# Reshaping a nanobody against ClpS

The target is the ATP-dependent Clp protease adaptor ClpS from Chloroflexota.

Target sequence: MTMEGGTSQRTTPAEVHETSSGRSDRWAVVLLDDEHHSMNYVIWALLKTIPEMSTADASLVMLEAHNTGKGVVTLCGRDLAMSYRNALRVLQLGCEVETGW

Starting nanobody, numbered sequentially rather than by an antibody scheme: EVQLVESGGGLVQTGGSLRLSCTASGSIFGFLFMGWYRQVPGTQYELVAGILPSGKTLYEDSVKGRFTISRDNAKNTLYLQMNSLKPEDTGMYYCAGYTKRERRFSWGQGTQVTVSS

Structure prediction before any mutation:
């Protein structure tokens, strides 16, 4: 019936790397490339973990991780980023948190 | 704004073949990703196959060796050749792509594929 939200836009890594202010709420959840899980497992895990993420959003993150070695899942505050990282790690996905985004 | 229109779906028996086509209303040159998704109603969309600007292809494990994604840049068309079809391949198939210019996914309206035993 309803497709997932019709628009999928996300901040590119280049747009966040040049922040010179000490923004304590700009932490990146970063998905690492994974050859042990299927494309659709990764998409499912992202949809399960990250609120309001669409299939399109999750597909792009998975493809970025596959193509470049890492994909930016979301930008958020430190505690929430740690929570997302831990949840993704419970689902056996490689995931890190990075500041300075 | 690029529009995507799928065709080629239909009813086919197990073991049969279908070729899906997805024609873009404008140039596909700027797509950073194009692919085919499928859905059985009430379930999550499943990425079936994708193609990157480099020509690298990606496939869901259950379709590897049976499905082939390709594209014809001159015709602005993406294809999915589906061979050795199984009942579990049944679903609505959508063409989708991400363009840098629009910075969003474009989706077709879908074409139904039904595989009977």
């Amino acid at each position: 019936m309803t497709m997932e939200g019709g628009t999928s836009q996300r901040t590119t890594p280049a747009e966040v790397h040049e922040t010179s202010s000490g923004r304590s709420d700009r932490w990146a959840v970063v998905l690492l490339d994974d050859e042990h899980h299927s494309m659709n497992y990764v998409i499912w895990a992202l949809l399960k973990t990250i609120p309001e993420m669409s299939t399109a959003d999750a597909s792009l993150v998975m493809l970025e991780a596959h193509n470049t070695g890492k994909g930016v899942v979301t930008l958020c505050g430190r505690d929430l980023a740690m929570s997302y990282r831990n949840a993704l790690r419970v689902l056996q996905l490689g995931c890190e948190v990075e500041t300075g985004w | 704004e690029v529009q995507l229109v799928e065709s080629g779906g239909g009813l086919v028996q197990t073991g049969g073949s279908l070729r899906l086509s997805c024609t873009a209303s404008g140039s596909i040159f700027g797509f950073l990703f194009m692919g085919w998704y499928r859905q059985v109603p009430g379930t999550q969309y499943e990425l079936v196959a994708g193609i990157l600007p480099s020509g690298k292809t990606l496939y869901e494990d259950s379709v590897k060796g049976r499905f082939t994604i390709s594209r014809d840049n001159a015709k602005n068309t993406l294809y999915l050749q589906m061979n050795s079809l199984k009942p579990e391949d049944t679903g609505m198939y959508y063409c989708a792509g991400y363009t840098k210019r629009e910075r969003r996914f474009s989706w077709g309206q879908g074409t139904q594929v039904t595989v009977s035993s």

All structures and binding outcomes here are computed predictions, not measurements.

## The binding loops and the target's helical face

Problem: Does F105V confer improved recognition of the target?

Solution: No, predicted recognition worsens. In CDR3, F105 rests against target A56 and L60, whereas valine reaches only A56. The pose shifts, and framework Q44 loses target W44 and L47. This nonpolar patch probably needs a longer reach than valine offers. The starting design remains the parent sequence.

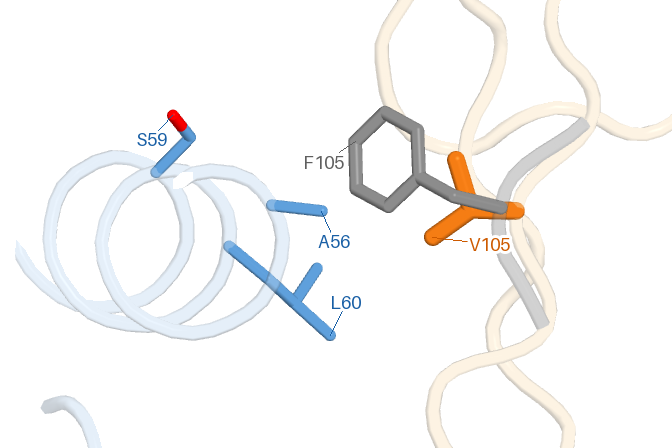
F105V beside target A56, S59 and L60, with the old side chain gray, the new one orange and target residues blue. Throughout, dashed lines are the polar contacts of just the one model drawn; the description keeps to bonds found in a majority of the models.

Problem: Does F33S+L52A+K56I+R104D weaken binding?

Solution: Yes, predicted binding is far weaker, and no reliable complex emerges. In the parent sequence, F33 in CDR1 meets target L63, while in CDR2, L52 grazes target N67 and K56 hydrogen-bonds to target H66. R104 has no stable partner. Losing nonpolar bulk and a hydrogen-bond donor together could explain the result, but no single replacement can be blamed.

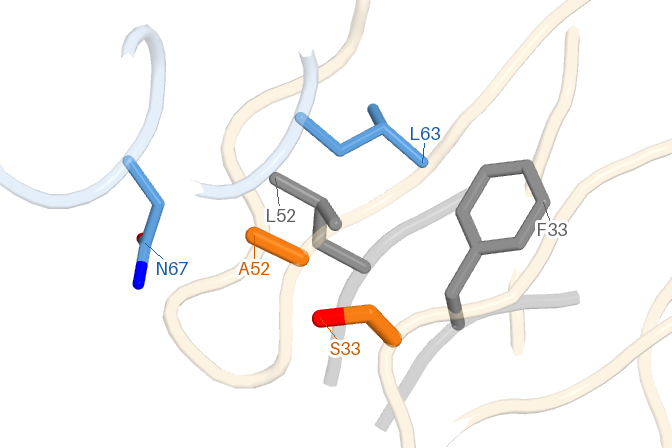
F33S and L52A near target L63 and N67.

Problem: Does L58F+Y98L+E102K+F105Y favour or disfavour binding?

Solution: It strongly disfavours predicted binding, leaving the docking uncertain. L58 in CDR2 ordinarily lies against target H66, Y98 and F105 in CDR3 share target L60, and E102 makes no lasting contact. Reshaping several contact residues at once may spoil the fit.

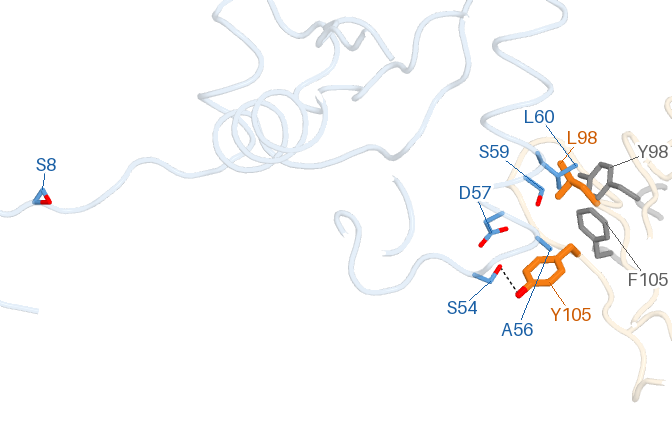
F105Y and Y98L near target A56, D57, S59 and L60.

Problem: What consequence does R104Y have for binding?

Solution: Essentially none; predicted binding is about the same. Neither arginine nor tyrosine at this CDR3 position holds on to the target, so the positive charge appears dispensable in this pose. The replacement is not kept.

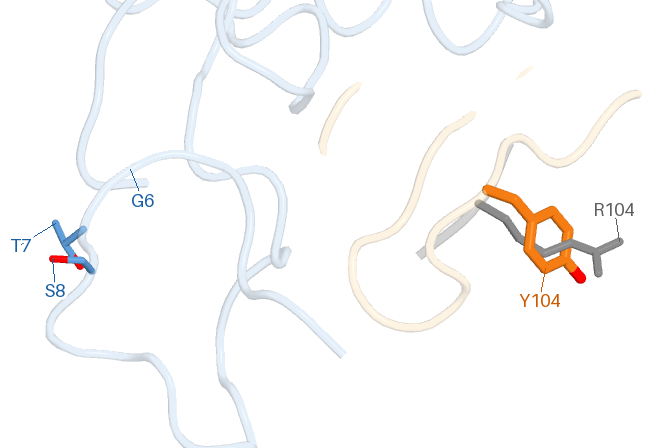
R104Y near target G6, T7 and S8.

Problem: Does F33P+E102N+R103T+R104K improve recognition?

Solution: No, predicted recognition is much worse, with no dependable placement of the nanobody. Of the replaced residues, only F33 has a steady partner, target L63. Proline removes the aromatic ring and constrains the backbone, making it the natural suspect, although the CDR3 replacements may contribute.

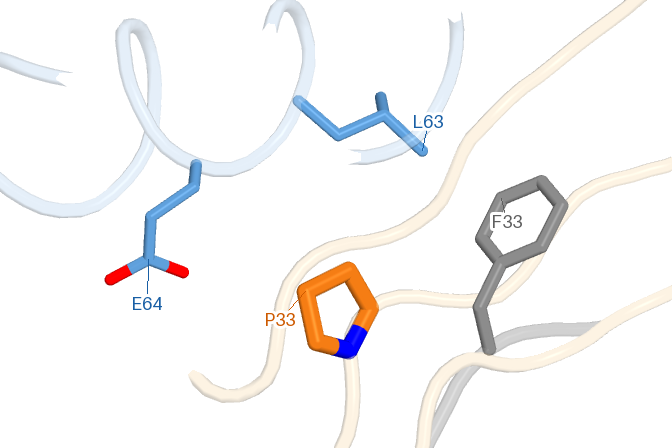
F33P near target L63 and E64.

Problem: Does F33Q+F105Y weaken binding?

Solution: Yes, it is predicted to weaken it greatly, and the model cannot settle on a complex. The original phenylalanines cover target L63 (from position 33) and A56 and L60 (from position 105). Both replacements bring polar groups to these greasy surfaces, perhaps without suitable partners, but their effects cannot be separated.

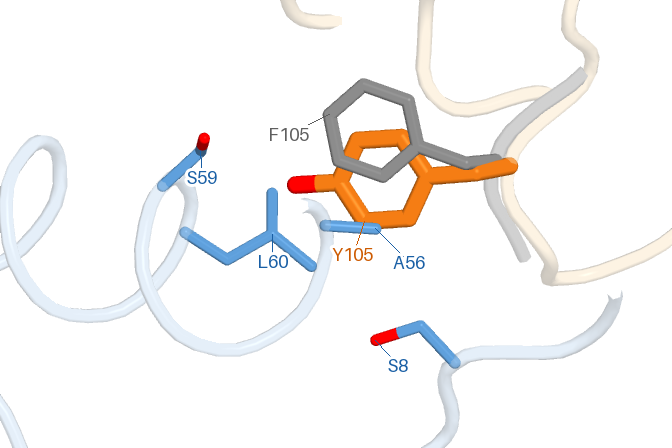
F105Y near target A56, S59 and L60, with the variant laid onto the earlier design's pose.

Problem: Is F29S+T57L+T99L+F105W favourable or unfavourable for binding?

Solution: It is unfavourable in the prediction. Tryptophan keeps the contacts of F105 with target A56 and L60 and adds a hydrogen bond to target D57, but the pose shifts and binder Q44 loses target W44. The other replaced positions stay out of contact, though they could alter loop shape. An extra hydrogen bond does not guarantee a better design, and the parent sequence is still the starting one.

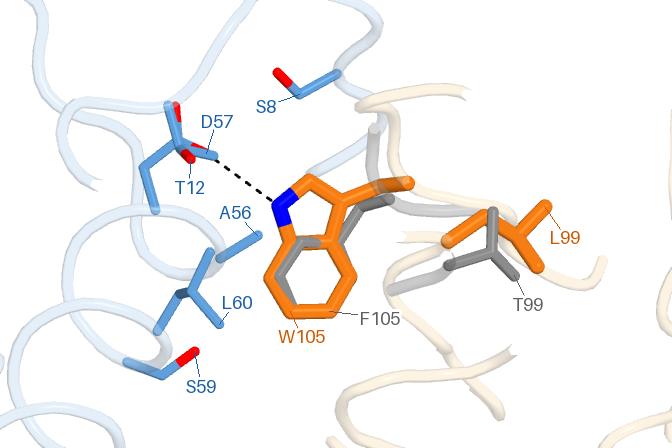
F105W and T99L near target A56, D57 and L60, with the old binder laid onto the new pose.

## CDR1 and CDR2 around target L63 and N67

Problem: What does F33Y do to binding?

Solution: Predicted binding becomes stronger. Phenylalanine touches only target L63, whereas tyrosine lies against L60, L63, E64 and N67 and hydrogen-bonds to E64 and N67. As the pose shifts, binder L52 gains target L63 and H66, and binder Y37 settles against target S59, although binder Q44 loses target W44 and L47. Tyrosine probably suits this spot because its ring covers the leucines while its hydroxyl reaches their polar neighbours. This variant becomes the parent sequence.

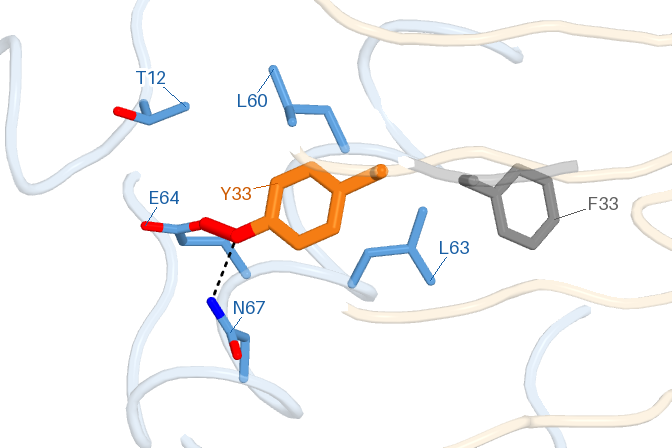
F33Y among target L60, L63, E64 and N67.

Problem: Does Y33F+L58G confer improved recognition?

Solution: No, predicted recognition falls sharply, and no trustworthy pose remains. Y33F removes the hydroxyl that bonds to target E64 and N67, and L58G removes the side chain lying against target M39 and H66. This variant amounts to the starting design plus L58G. Since that design docks with F33, the comparison points to L58 as an important support.

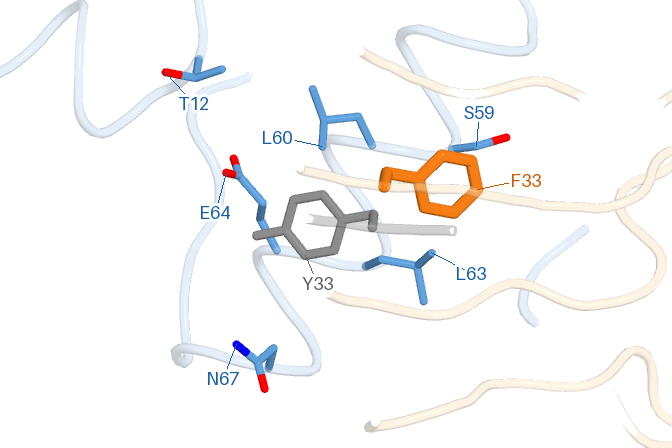
Y33F beside target L60, L63, E64 and N67.

Problem: Does P53I weaken binding?

Solution: Yes, modelled binding is far weaker. P53 in CDR2 sits against target N67, but isoleucine finds no stable contact. Binder Y33 also loses target E64 and its hydrogen bond to N67. Binder K56 picks up target H66 and binder L58 picks up target L63, evidently without compensating. Proline's rigid ring may hold CDR2 in a shape that lets Y33 seat properly.

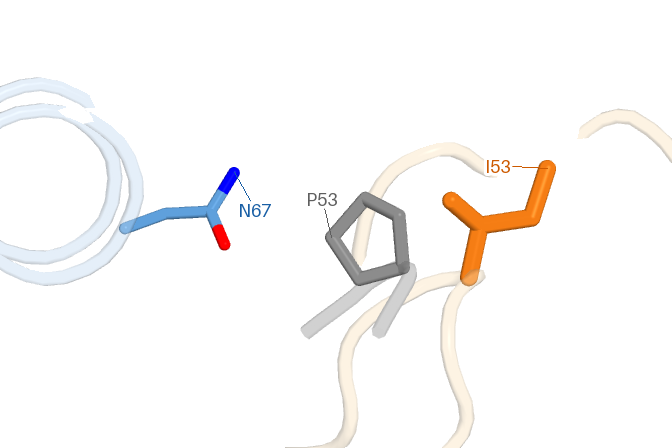
P53I next to target N67.

Problem: Does L52F+Y98R+R104V+F105W favour or disfavour binding?

Solution: It disfavours binding in the model. F52 keeps target L63 but loses H66 and N67. R98 keeps target L60 and forms a salt bridge with D57, giving up R10 and T12. V104 loses target T7 and Q9, which R104 reaches in the parent sequence. W105 bonds to target D57 but loses L60 and a backbone hydrogen bond to T7. The pose shifts, and binder Y33 loses its hydrogen bonds. The gains at D57 seem too small to repay these scattered losses.

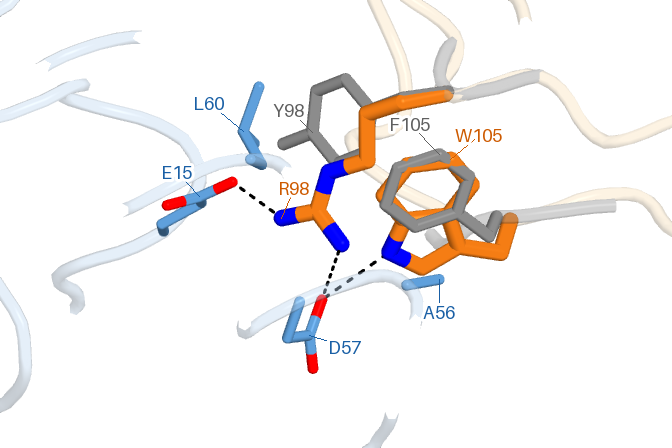
Y98R and F105W near target A56, D57 and L60, with the old binder laid onto the new pose.

Problem: What consequence does L52D have for binding?

Solution: Predicted binding becomes much weaker, with no convincing docked arrangement. L52 nestles against target L63, H66 and N67. Aspartate is shorter and charged, so it probably covers this surface poorly and is costly to shield from water. The F33Y variant remains the parent sequence.

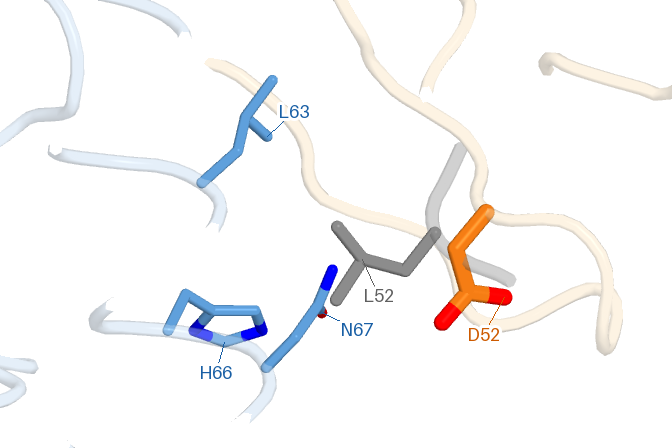
L52D beside target L63, H66 and N67.

## The binding loops and the target's N-terminal segment

Problem: Does G30S+T57I+R103Y+R104K improve recognition?

Solution: Yes, predicted recognition improves. In CDR3, Y103 preserves the backbone-to-backbone hydrogen bond of R103 with target R10 and adds contact with T11 and E15. K104 keeps target T7 but loses Q9 in this model, while positions 30 and 57 remain unengaged. The broad tyrosine ring is a plausible source of the gain, but is not tested alone. All four replacements enter the parent sequence.

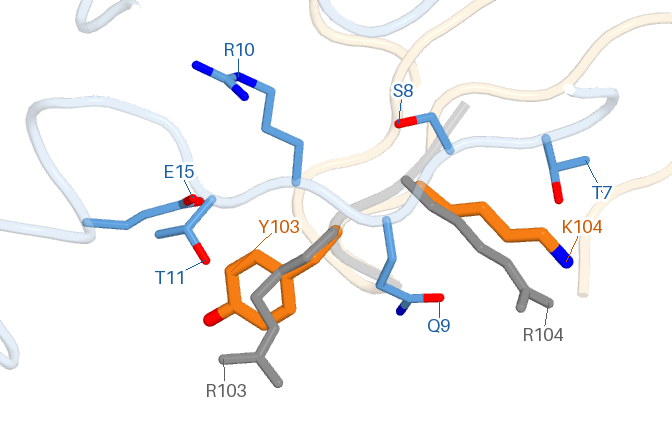
R103Y and R104K along target T7, Q9, R10, T11 and E15.

Problem: Does Y33I weaken binding?

Solution: Yes, the expected weakening is severe, and the binder's placement becomes unreliable. Isoleucine has neither the flat ring that spans target L60 and L63 nor the hydroxyl that bonds to E64 and N67. Since phenylalanine also supports a complex, aromatic shape seems to matter here beyond simple hydrophobicity. Y33 stays.

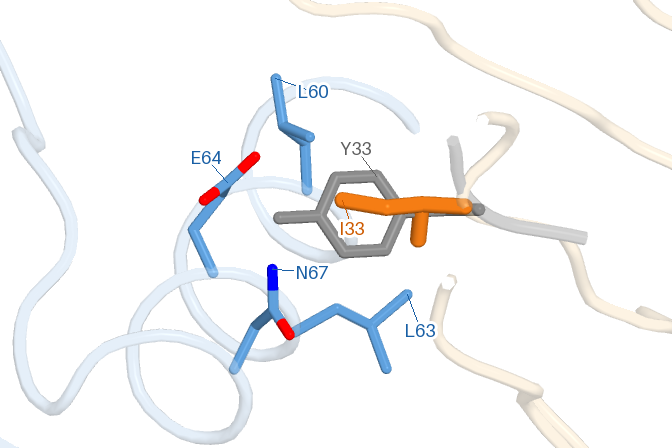
Y33I near target L60, L63, E64 and N67.

Problem: Is T99N+R101S favourable or unfavourable for binding?

Solution: It is predicted to be favourable. Neither CDR3 position has a steady target contact, before or after. Elsewhere, the backbone of binder S54 gains a hydrogen bond to target N67, and binder K100 leaves target E15. The contacts do not clearly explain the gain, which may come from loop shape. Both replacements join the parent sequence.

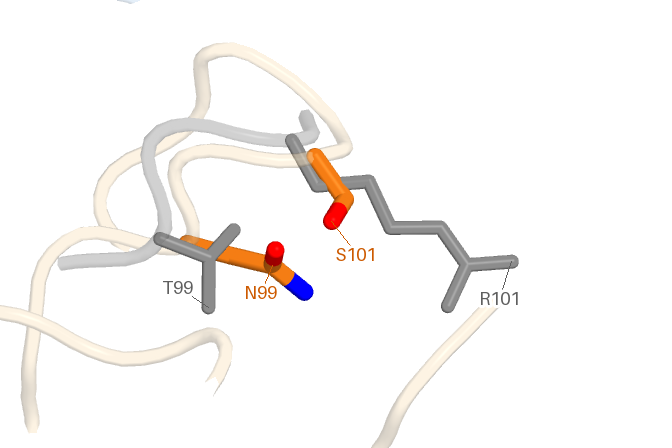
T99N and R101S, with no target residue close enough to be drawn.

Problem: What does K104S do to binding?

Solution: Predicted binding becomes weaker. In the current parent sequence, K104 stretches along target T7 and Q9, whereas serine touches only Q9. Binder Y45 loses target G5, binder F105 gains target L60, and binder W107 trades its hydrogen bond to the target G6 backbone for a backbone-to-backbone one. Now that position 104 engages this segment, length probably helps, so K104 stays.

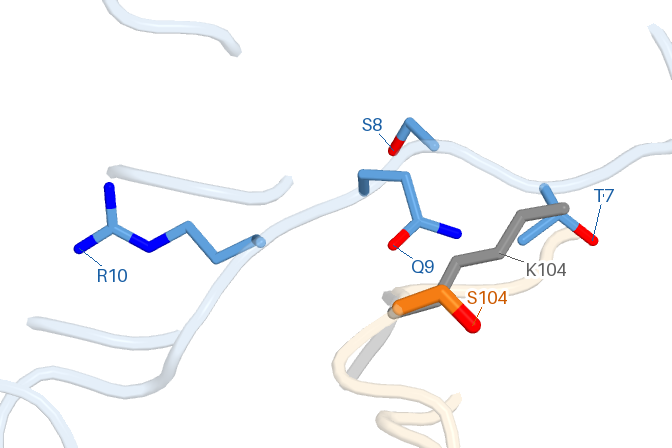
K104S beside target T7, S8, Q9 and R10.

## The whole interface

The best design carries G30S+F33Y+T57I+T99N+R101S+R103Y+R104K. It has a confidently modelled interface and is predicted to bind far better than the starting nanobody.

Final sequence: EVQLVESGGGLVQTGGSLRLSCTASGSIFSFLYMGWYRQVPGTQYELVAGILPSGKILYEDSVKGRFTISRDNAKNTLYLQMNSLKPEDTGMYYCAGYNKSEYKFSWGQGTQVTVSS

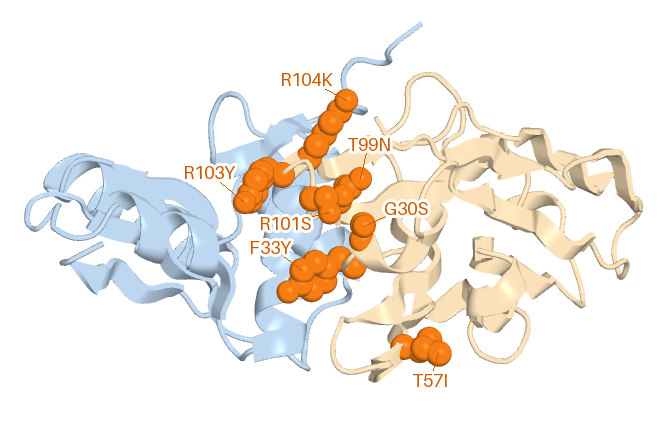
The final complex, with the target pale blue, the binder pale orange and side chains that differ from the start as orange spheres.

On the target's helical face, the predictions favour an aromatic residue at binder position 33. Tyrosine does best, covering target L60, L63 and E64 and, in the final model, hydrogen-bonding to N67. Around it, they favour leucine at 52 against target L63 and H66, proline at 53 against N67, and leucine at 58 against M39 and H66.

Along the target's N-terminal segment, the favoured design places binder Y98 against target R10 and T12, Y103 against E15, and a long side chain at 104 along T7 and Q9. Binder F105 meets target A56 and pairs its backbone with S8. Framework residues Y37, Q44 to L47, Y94 and W107 complete the interface, though replacements there are untested.

The predictions argue against isoleucine at 33 or 53, aspartate at 52, glycine at 58, serine at 104 and valine at 105. Variants that reach for target D57 also fare worse, though always with other replacements present. Above all, the models favour close nonpolar coverage of the target's leucines, with hydrogen bonds at the rim that leave this fit intact.